Substitutions in an antibody Fv against a phage tail assembly protein

The starting design is an antibody Fv modelled against a phage tail assembly protein from Aquibium sp. ELW1220, with its heavy-chain loops lying along a helical face.

Target: MARTVTINLREPIEHDGMVIAEVTVRSPKVRDLRAIDVEAGKDATEFDKGIVMASLLTGIPVEAVEEMGASDFAAVSEAVAGFMQAGAAPSSGAA

Starting design: VH: QVQLQQSGAELAKPGASVNLSCKASGYDIEFLLLHWVKQRPGQGLEWIGYIFPLMGFTSYNQQFKDKATLTADKSSSTAYMQLSRLTYEDSSVYYCARAIIYNSDVTYAIDVWGTGTTVTVSS VL: DVLMTQIPLSLPVSLGDQASISCRSSQNLLNSNGNTLLEWYLQKPGQSPKLLIYKVSNRFSGVPDRFSGSGSGTDFTLKISRVEAEDLGVYYCFQSLDLPKTFGSGTKLEIK

Folding the sequences together gives this model.
Amino acid sequence: MARTVTINLREPIEHDGMVIAEVTVRSPKVRDLRAIDVEAGKDATEFDKGIVMASLLTGIPVEAVEEMGASDFAAVSEAVAGFMQAGAAPSSGAA
Amino acid sequence: QVQLQQSGAELAKPGASVNLSCKASGYDIEFLLLHWVKQRPGQGLEWIGYIFPLMGFTSYNQQFKDKATLTADKSSSTAYMQLSRLTYEDSSVYYCARAIIYNSDVTYAIDVWGTGTTVTVSS
Amino acid sequence: DVLMTQIPLSLPVSLGDQASISCRSSQNLLNSNGNTLLEWYLQKPGQSPKLLIYKVSNRFSGVPDRFSGSGSGTDFTLKISRVEAEDLGVYYCFQSLDLPKTFGSGTKLEIK
């Protein structure tokens, strides 16, 4: 079962006449990681690749992702970080 | 065993720049948030910002956005913070610290802290 | 910015005492998923900080059960049921909900 995180946008965006007030971030698959390099292109910065990843995982177009407020993009990024940990508990610091 | 090993003490003059390193072992730095934190002598903790290498995203406390630059080199498993245009107020211990996010709860915790790097700015 | 206010700034105790540290945030710390993003850290003398409590009341692995966290909304409390020498140091609350992430001012737990 794929995990998702829903984020309510602090700054709703408009795309193609539609208001997007929330996004749902799905867990990345290997094909998503592969697709990022192809879609972002040879000369893409790491942030260009991050925008493509956000687009793939939210299902909204790159153009709409680029209109997100920075705080909302940070929330998407943090959700992705959570999925990359795949339910890991924190490492023990007690010793 | 997850560890963050930070570079050694830095002595610098006002107006100079320093580059602090944070070498991660026991995990892949690409997939986790790495925070940087400042502590002036005898003072509390100040959040500088974080880097998420997988998405190339950095977030800075506004107080530090013209002071600190965060980067990561995935191949060497090392994160860096450059401090520019140093003043006496930049004399501090600087920590790197890994954040982990628990599963579907989207809950954050800084579970591993680096050893700290002391920066001393003096004439 | 979310202000994190800790009271008291200094807390002198005798070993074996109960200790209580308050942290107040300038706004609610509840995220979209119903979690309150409030953490507690201990920095012992000469050491890096260490995680004690996450999500208000969850003890990090290896943290003794004499530590407990509670609270809701904007008011949070860390309690130590019987203070031991290894508990001395500075306690910080931390909010991770909003940017910039912010620490409390710290509470120094020290011997009377």

Numbering is sequential along each chain. CDR-H2 covers a largely nonpolar surface that includes target Met53, Phe73, Val80 and Met84, while CDR-H3 meets target Gln85 and the tail beyond. Heavy-chain Tyr50 and light-chain Lys101 converge on target Glu78. Nothing here is measured: all structures and outcomes are computed predictions. The starting design is the first running best.

1. Q: Heavy-chain F52Y alters a ring resting on target Ser77, Val80 and Ala81, and heavy-chain Y102L removes one touching target Ala89 and Pro90. Is this variant worth making for tighter predicted binding?
A: No, it probably binds worse. Heavy-chain Tyr52 keeps the same neighbours, while Leu102 lets go of the target. Either the lost tail contact or a hydroxyl in mostly nonpolar surroundings could be responsible.

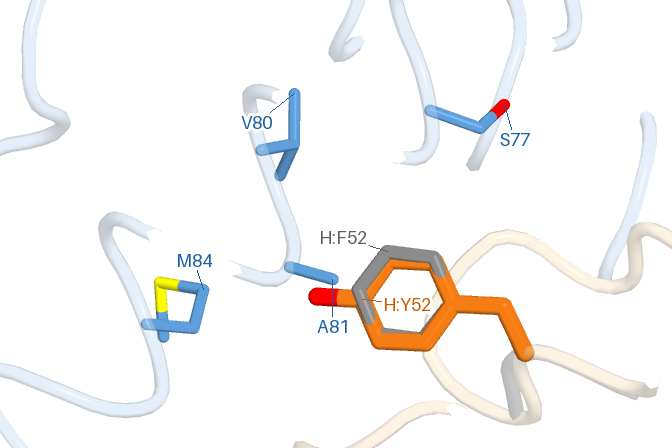
Heavy-chain F52Y beside target Ser77, Val80, Ala81 and Met84, with the old side chain gray, the new one orange and target residues blue. Each close-up shows one of several predicted models, with close polar atoms joined by dashes; the text goes by what most predictions agree on, which may be fewer bonds.

2. Q: Heavy-chain Leu54 touches target Met53 and Met84; heavy-chain Ile101 touches target Glu78 and Gly82, its backbone hydrogen-bonding to Gln85. Would you expect L54F with I101F to help engagement?
A: Yes, it should help, and both substitutions enter the running best. Heavy-chain Phe54 additionally reaches target Leu33 and Val80, and heavy-chain Phe101 adds target Ala81. The larger rings plausibly cover more nonpolar surface, though their separate shares are unknown.

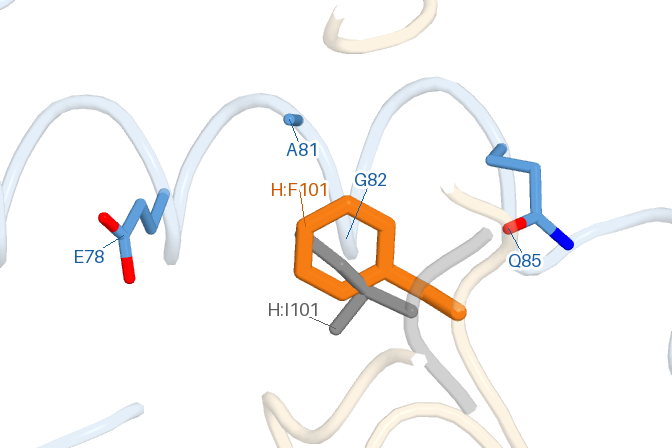
Heavy-chain I101F with target Glu78, Ala81, Gly82 and Gln85.

3. Q: Heavy-chain Y50K replaces a hydrogen-bond partner of target Glu78, and heavy-chain F101N removes the ring over target Glu78, Ala81 and Gly82. Does this weaken or strengthen the modelled grip?
A: It weakens it greatly. Heavy-chain Lys50 forms a salt bridge with target Glu78 and a hydrogen bond to the Ala74 backbone, but heavy-chain Asn101 loses target Glu78 and Ala81. The new polar bonds apparently cannot repay the loss of the rings.

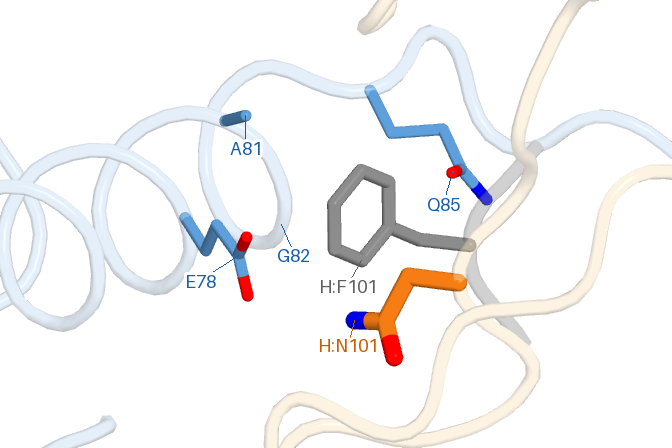
Heavy-chain F101N with target Glu78, Ala81, Gly82 and Gln85.

4. Q: Heavy-chain Val112 has no lasting target contact, and light-chain Phe60 now only grazes target Gly93 and Ala94. How should V112W with F60R rank against the running best?
A: Level with it in predicted binding, so neither is kept. Heavy-chain Trp112 reaches target Ala94, while light-chain Arg60 finds no partner. Touching this probably flexible tail seems to be worth little.

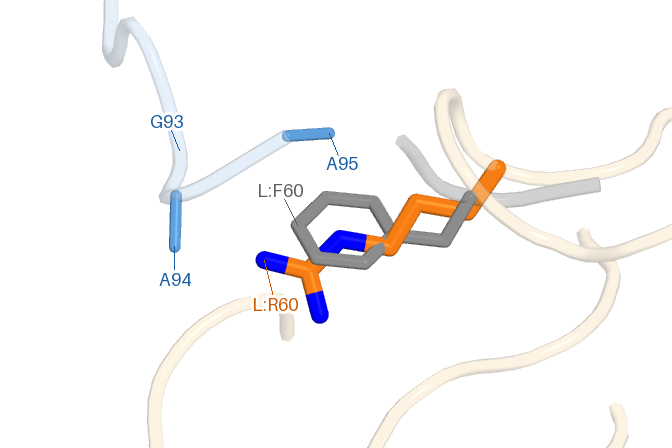
Light-chain F60R near target Gly93, Ala94 and Ala95.

5. Q: Heavy-chain Met55 nestles among target Gly50, Phe73, Ser77 and Val80, and heavy-chain Ser104 hydrogen-bonds to target Arg3. Do M55I and S104E together lose or gain predicted affinity?
A: They lose it. Heavy-chain Ile55 gains target Met53 but gives up Phe73 and Val80. Heavy-chain Glu104 touches target Arg3 with neither a hydrogen bond nor a salt bridge. A shorter, branched side chain may fit methionine's niche poorly.

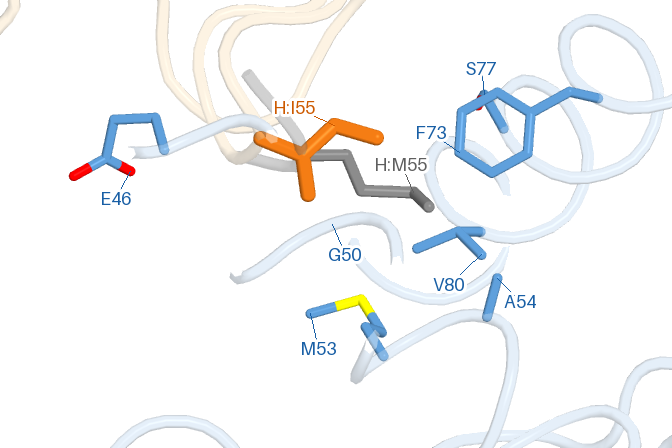
Heavy-chain M55I among target Gly50, Met53, Phe73, Ser77 and Val80.

6. Q: Heavy-chain I100P changes a residue touching target Gln85, and heavy-chain F101V shrinks the ring over target Glu78, Ala81 and Gly82. Does this make the modelled association less stable?
A: Yes, much less stable. Heavy-chain Pro100 only brushes target Gln85, and heavy-chain Val101 keeps just target Gly82 and the backbone bond to Gln85. Valine may be too small here, and proline may also constrain CDR-H3 unfavorably.

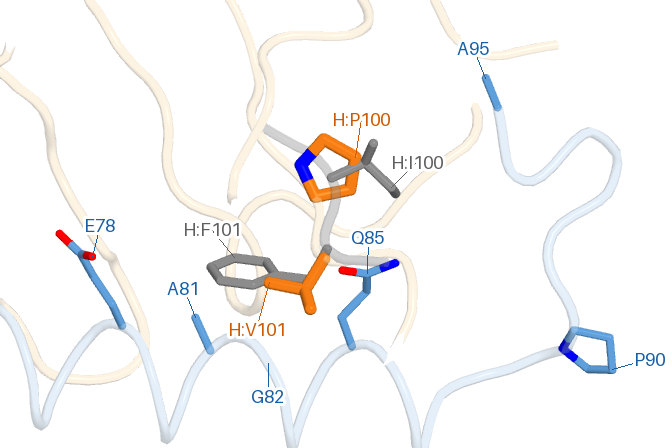
Heavy-chain F101V and I100P with target Glu78, Ala81, Gly82 and Gln85.

7. Q: Heavy-chain L33R replaces a CDR-H1 leucine lying against target Glu78 and Ala81, and heavy-chain V112M alters a residue without lasting target contact. Is this worth synthesizing for tighter predicted binding?
A: No, it probably binds far worse. The Fv cannot be placed reliably, so there are no new contacts to interpret. One possibility is that a long, charged side chain does not fit the leucine's space, even with a glutamate nearby.

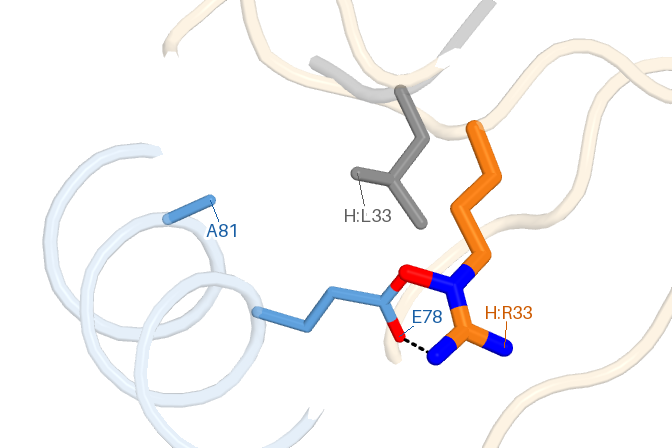
Heavy-chain L33R with target Glu78 and Ala81.

8. Q: Heavy-chain Ser104 hydrogen-bonds to target Arg3, and light-chain Asp98 forms a salt bridge with target Arg10. Would you expect S104T with D98N to help?
A: No, predicted engagement seems unaffected, and the running best stays. Heavy-chain Thr104 touches target Arg3 without the hydrogen bond, while light-chain Asn98 hydrogen-bonds to target Arg10. Neither original bond appears essential.

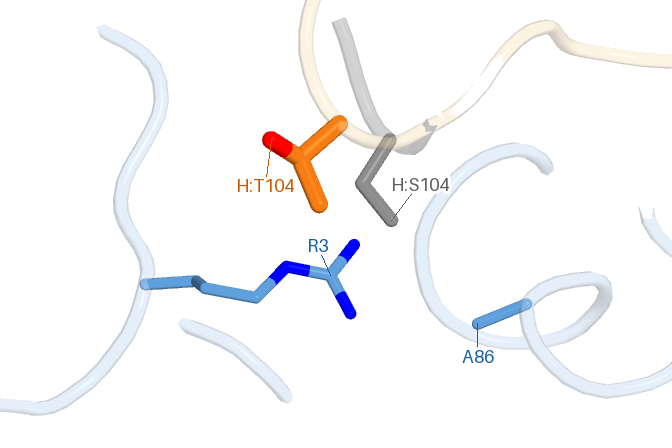
Heavy-chain S104T near target Arg3 and Ala86.

9. Q: Heavy-chain Leu33 meets target Glu78 and Ala81, and heavy-chain Phe52 meets target Ser77, Val80 and Ala81. Do L33K and F52W weaken or strengthen the computed grip?
A: They weaken it sharply. The placement is again too uncertain to read contacts from. As in step 7, a positive charge replaces heavy-chain Leu33, but the bulky tryptophan could also be to blame.

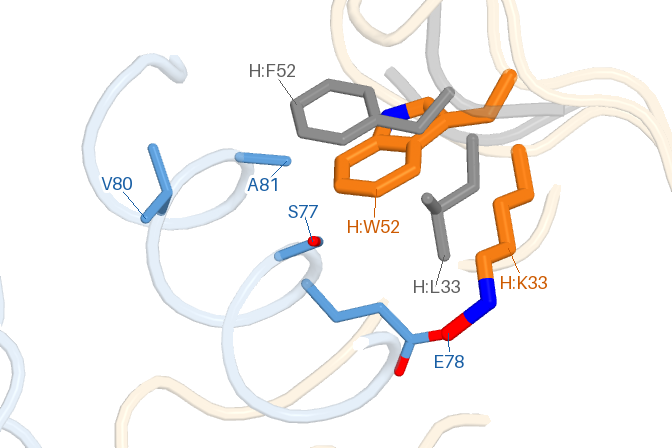
Heavy-chain F52W and L33K with target Ser77, Glu78, Val80 and Ala81.

10. Q: Heavy-chain Leu32 rests against target Gln85, and light-chain Phe60 skims target Gly93 and Ala94. Where should L32N with F60I rank?
A: Level with the running best in predicted binding; neither is retained. Heavy-chain Asn32 has little contact with target Gln85, though heavy-chain Phe31 and Phe101 make new contacts there, perhaps compensating. Light-chain Ile60 lies along target Pro90, Ser91 and Ser92 without evident benefit.

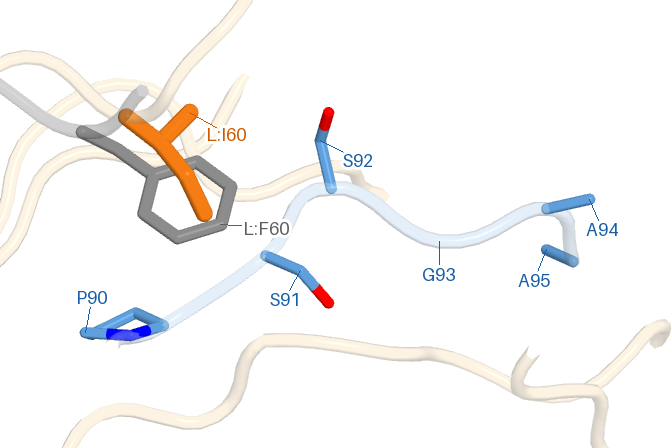
Light-chain F60I beside the target tail from Pro90 to Ala95.

11. Q: Light-chain Ser32 lightly brushes target Thr6 and Asn8, and light-chain Leu99 touches target Ser71. Does the S32Y and L99Y variant lose or gain predicted affinity?
A: It loses affinity. Yet light-chain Tyr32 settles against target Thr6 and Ile7, and light-chain Tyr99 adds target Ala74 and a hydrogen bond to Glu78. These contacts do not explain the decline.

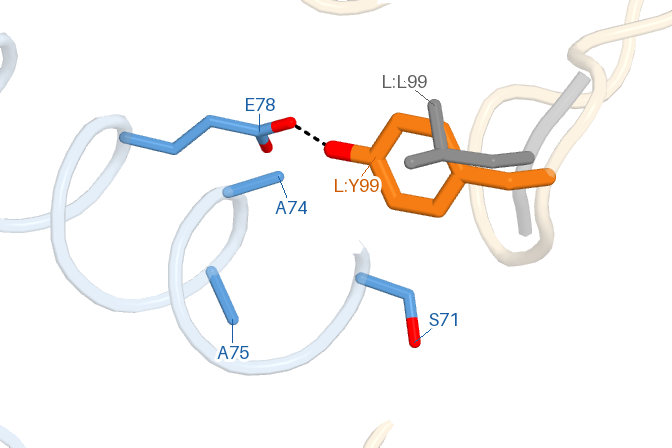
Light-chain L99Y with target Ser71, Ala74, Ala75 and Glu78.

12. Q: Heavy-chain S104M replaces the serine bonded to target Arg3, and light-chain F60Y alters the ring grazing target Gly93 and Ala94. Is the modelled association less stable?
A: No, stability is about the same, and nothing is carried forward. Heavy-chain Met104 touches target Arg3 without a hydrogen bond, and light-chain Tyr60 has no lasting partner. Both positions look tolerant.

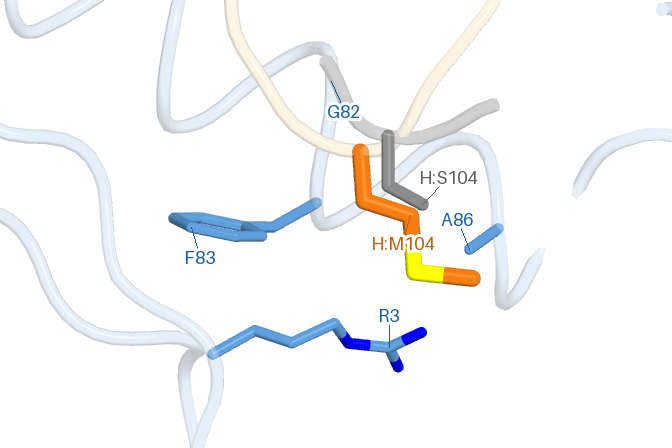
Heavy-chain S104M near target Arg3, Gly82, Phe83 and Ala86.

13. Q: Heavy-chain F52W enlarges the ring on target Ser77, Val80 and Ala81, while heavy-chain D111F changes a residue with no regular target contact. Is this worth making for tighter predicted binding?
A: No, it probably binds much worse. The Fv shifts, and heavy-chain Trp52 reaches target Met53 and Met84 while heavy-chain Phe54 loses target Met53 and Val80. Heavy-chain Phe111 stays off the target. Tryptophan may displace its neighbour, consistent with step 9, although it is never tested alone.

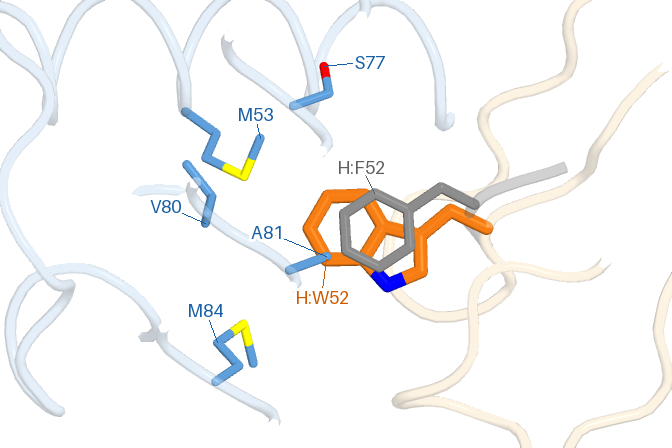
Heavy-chain F52W with target Met53, Ser77, Val80, Ala81 and Met84.

14. Q: Heavy-chain Phe57 contacts target Phe47, Phe73, Ala74 and Ser77, and heavy-chain Tyr108 touches target Glu78. Would you expect F57H with Y108L to help engagement?
A: Yes, it should help, and both join the running best. Heavy-chain His57 keeps those neighbours and adds a hydrogen bond to target Ser77, while heavy-chain Leu108 loses target contact. Light-chain Ser32 and Asn33 also bond to the target backbone at Asn8 and Thr6, respectively. A polar ring plausibly suits a site mixing phenylalanines with serine, but either substitution could contribute.

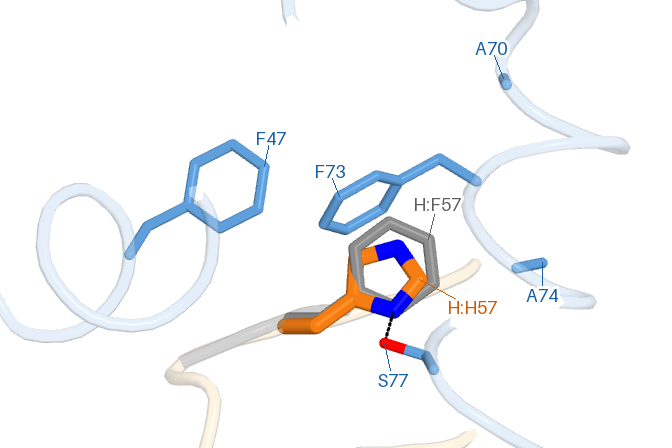
Heavy-chain F57H with target Phe47, Ala70, Phe73, Ala74 and Ser77.

15. Q: Heavy-chain Asn103 has no persistent target contact, and light-chain Lys101 forms a salt bridge with target Glu78. Does N103D with K101R weaken or strengthen the predicted grip?
A: It weakens it. Heavy-chain Asp103 remains unengaged. Light-chain Arg101 keeps the salt bridge, but heavy-chain Tyr50 loses target Glu78 and heavy-chain Leu33 loses target Ala81. The larger charged group may crowd the glutamate's surroundings.

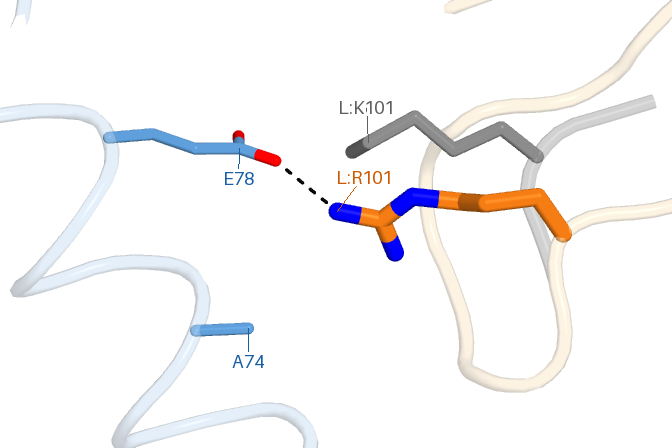
Light-chain K101R with target Ala74 and Glu78.

16. Q: Heavy-chain N103D, at that same unengaged position, now accompanies light-chain D98E, which lengthens the salt-bridge partner of target Arg10. How should this variant rank?
A: Level with the running best in predicted binding, so it is set aside. Light-chain Glu98 preserves the salt bridge, and heavy-chain Asp103 still has no partner. This points to light-chain K101R as the likelier cause of the loss in step 15.

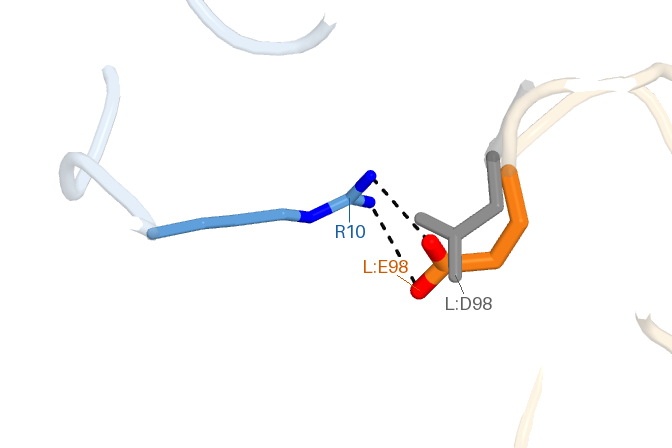
Light-chain D98E with target Arg10.

17. Q: Heavy-chain Phe101 covers target Glu78, Ala81 and Gly82, and light-chain Gln27 just brushes target Arg10. Do F101Y and Q27Y lose or gain predicted affinity?
A: Neither, and the running best stands. Heavy-chain Tyr101 lies against target Gly82 and Gln85 and keeps the backbone bond, while light-chain Tyr27 hydrogen-bonds to target Arg10. Compared with steps 3 and 6, this suggests that a large ring matters more than its exact neighbours, unless the new bond masks a loss.

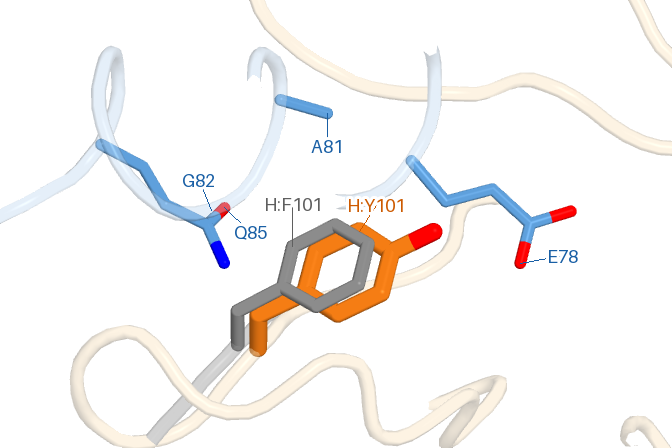
Heavy-chain F101Y with target Glu78, Ala81, Gly82 and Gln85.

The overall best is the design from step 14, carrying heavy-chain L54F, F57H, I101F and Y108L. It is predicted to bind better than the start, with moderate confidence in its interface.

Final design: VH: QVQLQQSGAELAKPGASVNLSCKASGYDIEFLLLHWVKQRPGQGLEWIGYIFPFMGHTSYNQQFKDKATLTADKSSSTAYMQLSRLTYEDSSVYYCARAIFYNSDVTLAIDVWGTGTTVTVSS VL: DVLMTQIPLSLPVSLGDQASISCRSSQNLLNSNGNTLLEWYLQKPGQSPKLLIYKVSNRFSGVPDRFSGSGSGTDFTLKISRVEAEDLGVYYCFQSLDLPKTFGSGTKLEIK

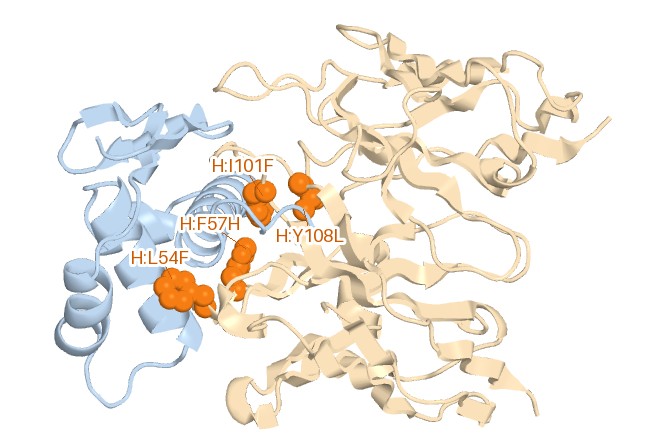
The whole final complex, with the target pale blue, the binder pale orange and side chains that differ from the start as orange spheres.

Because substitutions come in pairs, preferences at single positions are inferences. The predictions favor close, mostly nonpolar coverage of the target helix from Phe73 to Gln85 and the adjoining Leu33 and Met53. On the heavy chain, that means phenylalanine at 52 and 54, flexible methionine at 55, leucine at 33, histidine at 57 to bond with target Ser77, and an aromatic ring at 101, whose backbone holds target Gln85. Target Glu78 appears best served by heavy-chain Tyr50 together with light-chain Lys101. Heavy-chain 104 and light-chain 60 and 98 look permissive.

The predictions argue against positive charge at heavy-chain 33, tryptophan at heavy-chain 52, valine or asparagine at heavy-chain 101, arginine at light-chain 101, and paired tyrosines at light-chain 32 and 99. Extra contact with the target's tail brings no evident gain.